# Side-chain substitutions in a minibinder against a DUF2470 protein

The target is a DUF2470 domain-containing protein, and the sequence used may cover just one domain of it.

Target sequence: MRPNPAEIVRTLVAGRLPGLVHLAHRPGPHHARHVTDPDGRVLLLVPVASHLAAALQPVAGGDDVAVVLDVLDLPPAAGAPGLGRAWVSGWAAELHGDEARHAAVDFAAVEPTGDLLDLGTCFRLFRFEVVEVRWERAGVVHRVDPVEYAGAEPDPVHPVEARLLADLAEDDSARVTEYLRRQLGLTEKAPDGTPRVVRIDRYGLVVALGRPGSGRRVRLAFPGPVADPADLPGLLPPLRLPAGARPPR

Starting minibinder, 68 residues: SEFERYKSAVQRRAMDLLWELAILGETSDDTDREDDRLYRIFNRLQGFAGRHSDEDDQERFLARLLAE

In silico complex, binder last:
């Protein structure tokens, strides 16, 4: 198995990567602090004295404002393939009262911050339901069904991927290389280089083969999708020891 | 309903034009005017739907809007 486009977009827009907000007929784009809630609606945490707050001001007495959230993948390591770029669109409205408090819990579940205590004074909380989804990878722009987007979930491994990749590269990579060769059925005499883990997601590893830059990659799948990153050591023997507890070479 | 189908179609078209204008950077006077018009139409439909749930009232509102 591998991530589908809806899962990739949910991962990109979850709130772990920098986002830009674009608006029609108004100055922009604006950097935005964002997360997505469990249904994939976008929450924007906006300082009251910001250009973005002014740009989100309704025209004609309270109309919602049309926005696009734009997120480009920042791959976790050199040579890692990008997940691409996502654009999710909707009509943003400010939340107030109980609705804002409930959404603040959803915001904090992704990005805990004391700024959520200052809603109504120093910060405003906006939300939009996603009604159009685009995903670009390798120069091709795809539409993604907004219903599939809302029903998908972000990859639970993504927030810890960079740390996991660093752990696999730390200390003695010979153990990781042997594991990959055994799992992929490769001989030690494979030409042009050693297999390397370049990405990890809930479905498996992306392994680069051959010389760096050759572009040749394969997937080594887990037996099933990971729900909790804490289960990864049971699926990846090289990860079972904490990095600081690994034996010396 | 036809009201909801039309509202959804306007929303989709408005979002497509927003993407062309803001993301692709492609602008013409016709594209700008169409996006602004669709934005205004959508806000009228959504505002009416928020105040009126009766399907017959919504269909009559749509008929008046299209006659404009």
């Amino acid at each position: 198995m591998r991530p589908n486009p809806a899962e990739i977009v949910r991962t990109l827009v979850a709130g772990r990567l920098p986002g830009l907000v674009h608006l029609a007929h108004r100055p922009g784009p604006h950097h935005a602090r964002h997360v997505t809630d469990p249904d994939g609606r976008v929450l924007l945490l906006v300082p009251v004295a910001s250009h973005l707050a002014a740009a989100l001001q309704p025209v004609a007495g309270g109309d919602d404002v049309a926005v696009v959230l734009d997120v480009l993948d920042l791959p976790p390591a050199a040579g890692a393939p990008g997940l691409g770029r996502a654009w999710v669109s909707g009509w943003a409205a400010e939340l107030h009262g109980d609705e804002a408090r409930h959404a603040a819990v959803d915001f904090a579940a992704v990005e805990p911050t004391g700024d959520l205590l200052d809603l109504g004074t120093c910060f405003r909380l906006f939300r939009f339901e996603v009604v159009e989804v685009r995903w670009e990878r390798a120069g091709v722009v795809h539409r993604v069904d907004p219903v599939e987007y809302a029903g998908a979930e972000p990859d639970p491994v993504h927030p810890v991927e960079a740390r996991l990749l660093a752990d696999l590269a730390e200390d003695d990579s010979a153990r990781v290389t042997e594991y990959l060769r055994r799992q992929l059925g490769l001989t030690e005499k494979a030409p042009d280089g050693t297999p390397r883990v370049v990405r990890i997601d809930r479905y498996g590893l992306v392994v680069a083969l051959g010389r760096p830059g050759s572009g040749r990659r394969v997937r080594l799948a887990f037996p099933g999708p990971v729900a909790d990153p804490a289960d990864l050591p049971g699926l990846l023997p090289p990860l079972r020891l904490p990095a600081g507890a690994r034996p010396p070479r | 309903s036809e009201f909801e189908r039309y509202k959804s179609a306007v929303q989709r078209r408005a979002m497509d034009l927003l993407w062309e204008l803001a993301i692709l950077g492609e602008t013409s006077d016709d594209t700008d005017r169409e996006d602004d018009r669709l934005y205004r139409i959508f806000n009228r439909l959504q505002g009416f739907a928020g105040r009126h749930s009766d399907e017959d009232d919504q269909e009559r509102f749509l008929a008046r809007l299209l006659a404009e």

The site spans target strands carrying A66, V68, W87, W91, E132, R134 and R143, together with loops around H25 and D64. Two binder helices lie across it. Every effect on binding described here comes from computed assessment of predicted structures, so neither structures nor outcomes are measurements. Each variant is compared with the baseline, the best design up to that point.

## D36Y/G50R

On binder helix 2, D36 grazes target H25, and G50 has no lasting partner. With both substitutions, computed binding goes up, and the variant becomes the baseline. Y36 rests against H25, while R50 forms a salt bridge with target D64. Aromatic packing and charge pairing could each help, but their shares cannot be separated.

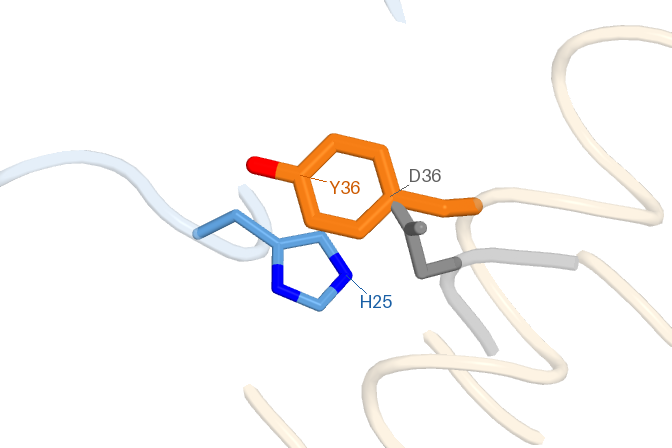
D36Y beside target H25, with the old side chain gray, the new one orange and target residues blue. These views use one predicted model apiece and draw its polar contacts as dashes; some don't hold up in repeat predictions, and the text doesn't count them.

## D16L/D35H

Binder D16, on helix 1, forms salt bridges with target R134 and R143 near the like-charged E132. D35, on helix 2, hydrogen-bonds to target H25. The pair brings a large predicted loss. The binder can no longer be placed reliably. Removing the salt bridges is a plausible cause, though neither substitution is tested alone.

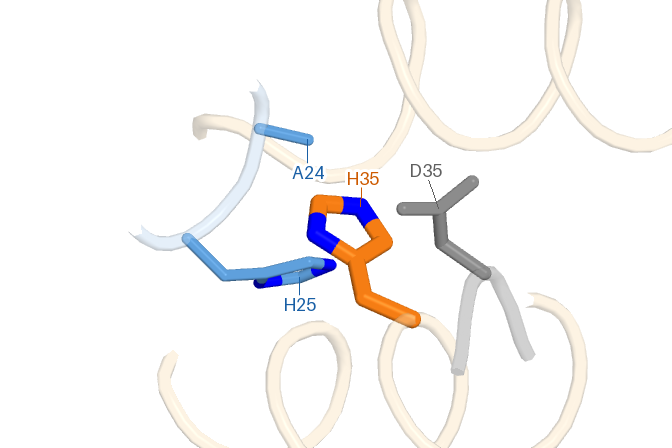
D35H near target A24 and H25, with the variant superposed on the baseline pose.

## R12W

Binder R12, on helix 1, pairs with target E132 but also lies near the positive R143. With tryptophan here, predicted affinity falls sharply. No dependable binding mode emerges, perhaps because a bulky ring suits this charged patch poorly.

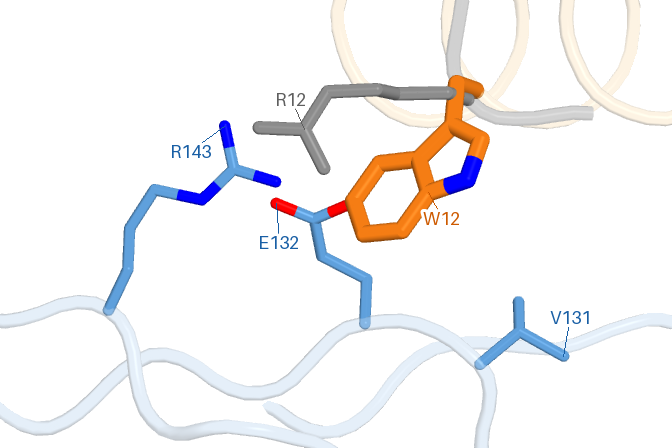
R12W with target V131, E132 and R143.

## R12Q

The same binder arginine, beside target E132 and R143, now becomes glutamine. The variant outperforms the baseline in silico and replaces it. Q12 hydrogen-bonds to E132, so a neutral amide probably preserves a polar contact while relieving repulsion from R143.

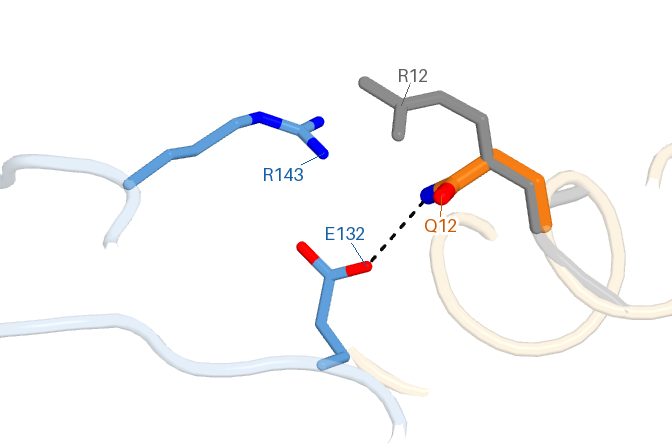
R12Q with target E132 and R143.

## Q11S

Binder Q11, on helix 1, hydrogen-bonds to target W91 and leans on both W91 and V131. Serine gives a predicted gain and is carried forward. S11 keeps the hydrogen bond, while binder M15 picks up target A66 and binder Y39 bonds to the backbone of target D64. The shorter side chain may let the helices settle more snugly.

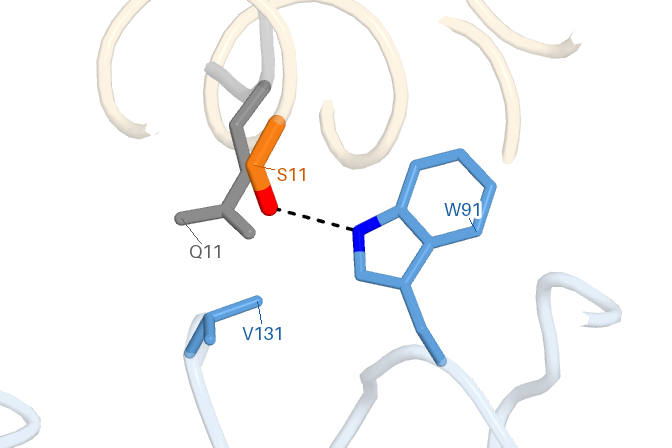
Q11S with target W91 and V131.

## N43R

Binder N43, on helix 2, sits against target G62 and D64 and hydrogen-bonds to the backbone of D63 and D64. Computed binding goes down steeply with arginine. R43 still touches G62 but bonds to the backbone of target V59 instead. Asparagine's short amide seems better matched to this loop.

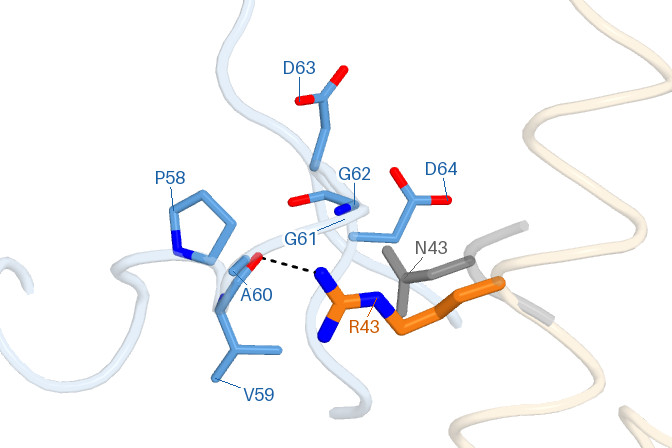
N43R alongside the target stretch from P58 to D64.

## R50A

Binder R50 forms salt bridges with target D63 and D64 in the current baseline. When it is trimmed to alanine, predicted affinity falls. A50 makes no persistent contact, and binder Y39 and F42 also lose their contacts with D64. In this background, arginine may help hold helix 2 against the acidic loop.

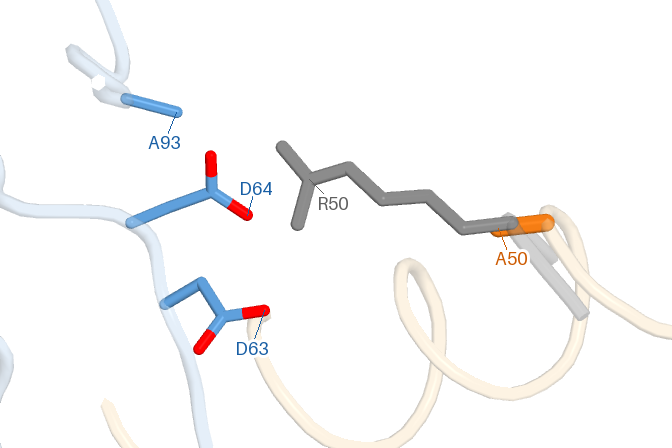
R50A with target D63, D64 and A93.

## F42Y/Q46Y

On binder helix 2, F42 lies against target D64 and W91, while Q46 only brushes D64. The double tyrosine variant underperforms by a wide margin in silico. Y46 now meets W91, Y42 loses steady contact, and the hydrogen bonds from binder S11 and D35 disappear. Added bulk around W91 may shift the binder, but neither substitution can be singled out.

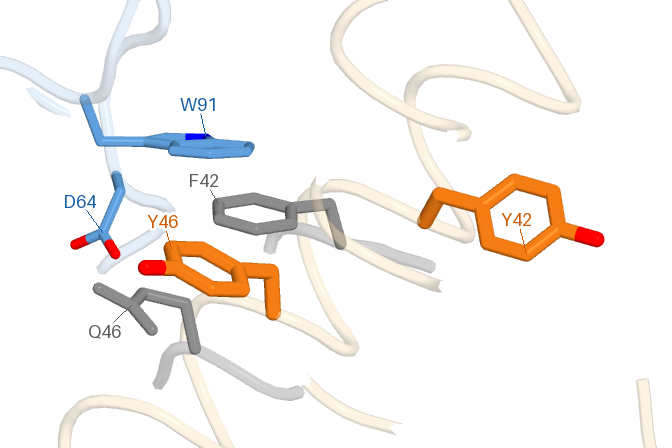
F42Y/Q46Y near target D64 and W91, with the baseline binder superposed on the variant's pose.

## R50Q

Glutamine replaces binder R50, the partner of target D63 and D64. The result is a predicted loss. Q50 finds no stable partner, which suggests that polarity alone does not replace the charge pairing in this baseline.

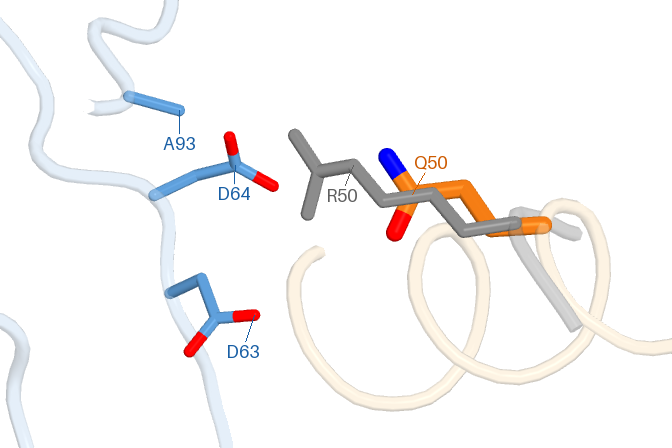
R50Q with target D63, D64 and A93.

## D32L

Binder D32, on helix 2, rests against target H25. Leucine sends computed binding far down. The model finds no reliable placement for the binder. A polar side chain may be preferred beside this histidine, though the original contact does not explain so large an effect.

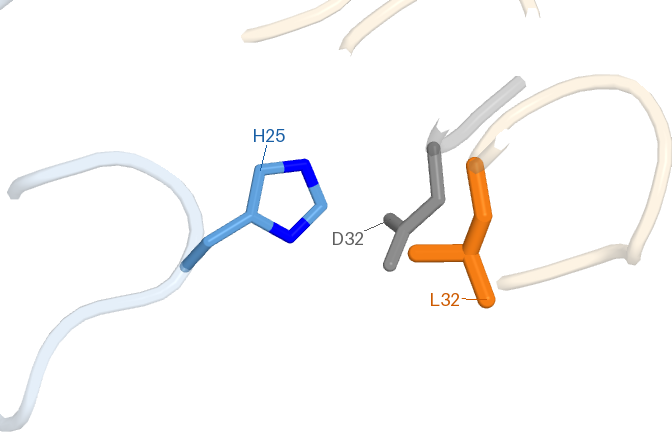
D32L beside target H25.

## L21R

Binder L21, on helix 1, makes only glancing contact with target A24 and H25. Predicted affinity is about the same with arginine, so leucine stays. R21 reaches H25, while binder Y39 loses contacts with target D64 and V65. These changes may offset one another.

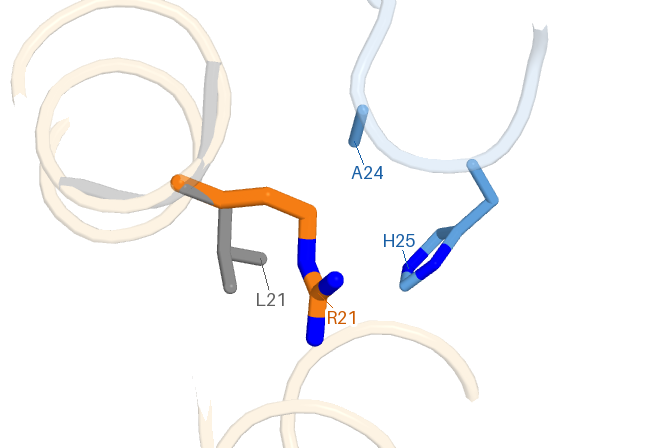
L21R with target A24 and H25.

## Q12R/L18F

On binder helix 1, Q12 now only skims target E132, and L18 nestles among target L23, A24, A66, V67 and V68. Computed binding holds roughly level, and the pair is not kept. R12 likewise hardly reaches E132, while F18 retains leucine's contacts and adds target H22. Both substitutions could be neutral, or better packing could mask a cost of restoring arginine.

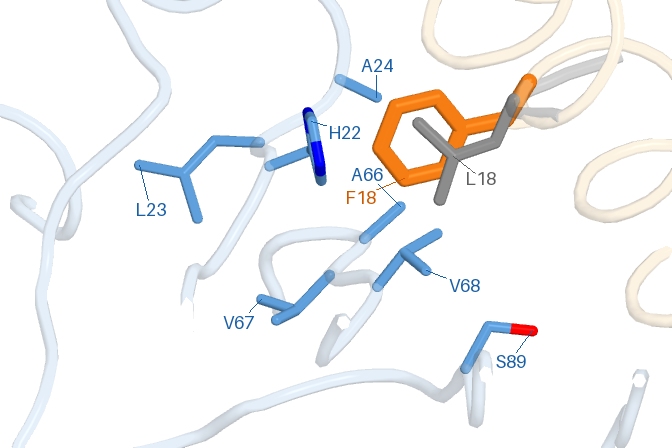
L18F among target H22, L23, A24, A66, V67, V68 and S89.

## A14G

Binder A14, on helix 1, sets its methyl group against target W91. Removing it causes a large predicted loss. G14 scarcely meets the ring, and binder S11 loses its hydrogen bond to W91. Lost packing and glycine's weak helix propensity are both likely contributors.

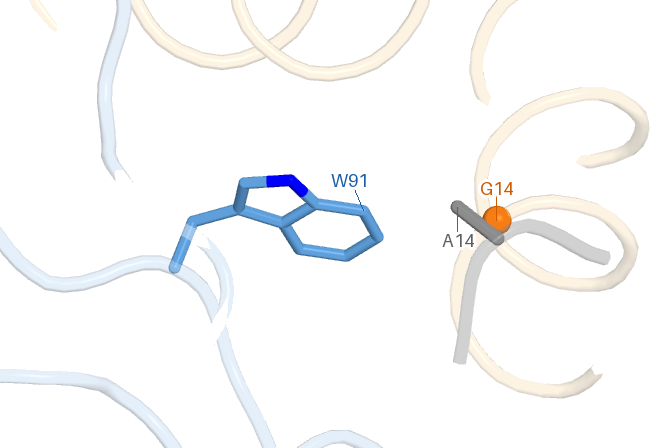
A14G beside target W91.

## D35Y

Binder D35, which touches and hydrogen-bonds to target H25, becomes tyrosine. Predicted affinity rises, making this the new baseline. Y35 lies against target A24, and binder D32 takes over hydrogen bonding to H25. The ring appears to add nonpolar contact without leaving the histidine unpaired.

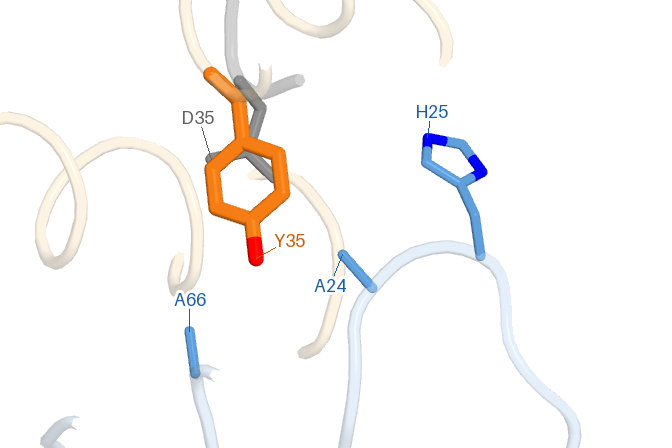
D35Y with target A24, H25 and A66.

## R50N

Binder R50, still paired with target D63 and D64, is changed to asparagine. The variant performs about as well as the baseline in silico, and arginine is retained. N50 has no lasting contact, so the contacts do not explain why it fares differently from alanine and glutamine. The baseline now includes Y35, which may make the salt bridges less important.

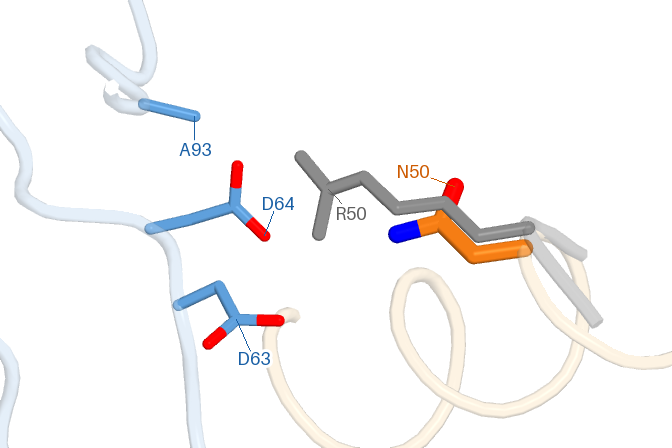
R50N with target D63, D64 and A93.

## F42R

Arginine replaces binder F42, whose ring contacts target D64 and W91. Computed binding goes down. R42 still meets W91 and adds a salt bridge to D64, but binder N43 loses its backbone hydrogen bonds to that target loop. The new charge pair probably fails to make up for them.

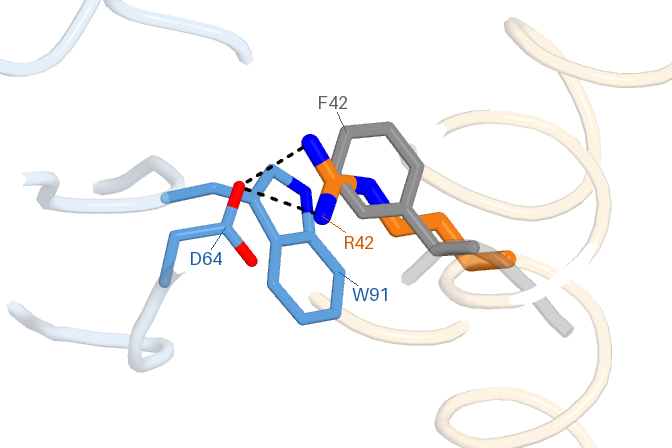
F42R with target D64 and W91.

## Q11S/R12Q/D35Y/D36Y/G50R

The best design overall carries these five substitutions and far outperforms the start in silico, with a confidently predicted interface.

Final sequence: SEFERYKSAVSQRAMDLLWELAILGETSDDTDREYYRLYRIFNRLQGFARRHSDEDDQERFLARLLAE

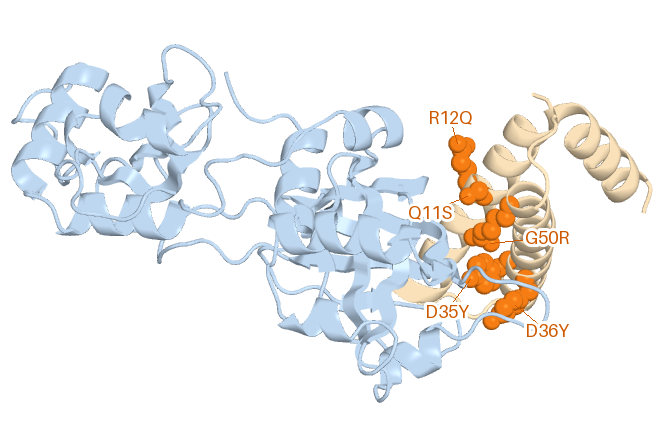
The whole final complex, with the target pale blue, the binder pale orange and side chains that differ from the start as orange spheres.

The predictions favor a close fit around target W91: a small hydrogen-bonding serine at binder position 11, alanine at 14, and packing from M15, Y39 and F42. Binder L18, W19 and I23 extend the nonpolar surface across target A66, V68 and W87.

At the charged strand patch, the favored design keeps binder D16 opposite target R134 and R143, with a neutral amide at binder position 12. Around target A24 and H25, it combines a polar binder D32 with tyrosines at 35 and 36, although Y36 is only assessed together with G50R. The target's D63–D64 loop is best served by the backbone hydrogen bonds of binder N43. Arginine at binder position 50 complements that loop's charge, though asparagine does about as well in the final background.

The predictions argue against glycine at binder position 14, tryptophan at 12, leucine at 32, arginine at 42 or 43, and the pairs D16L/D35H and F42Y/Q46Y.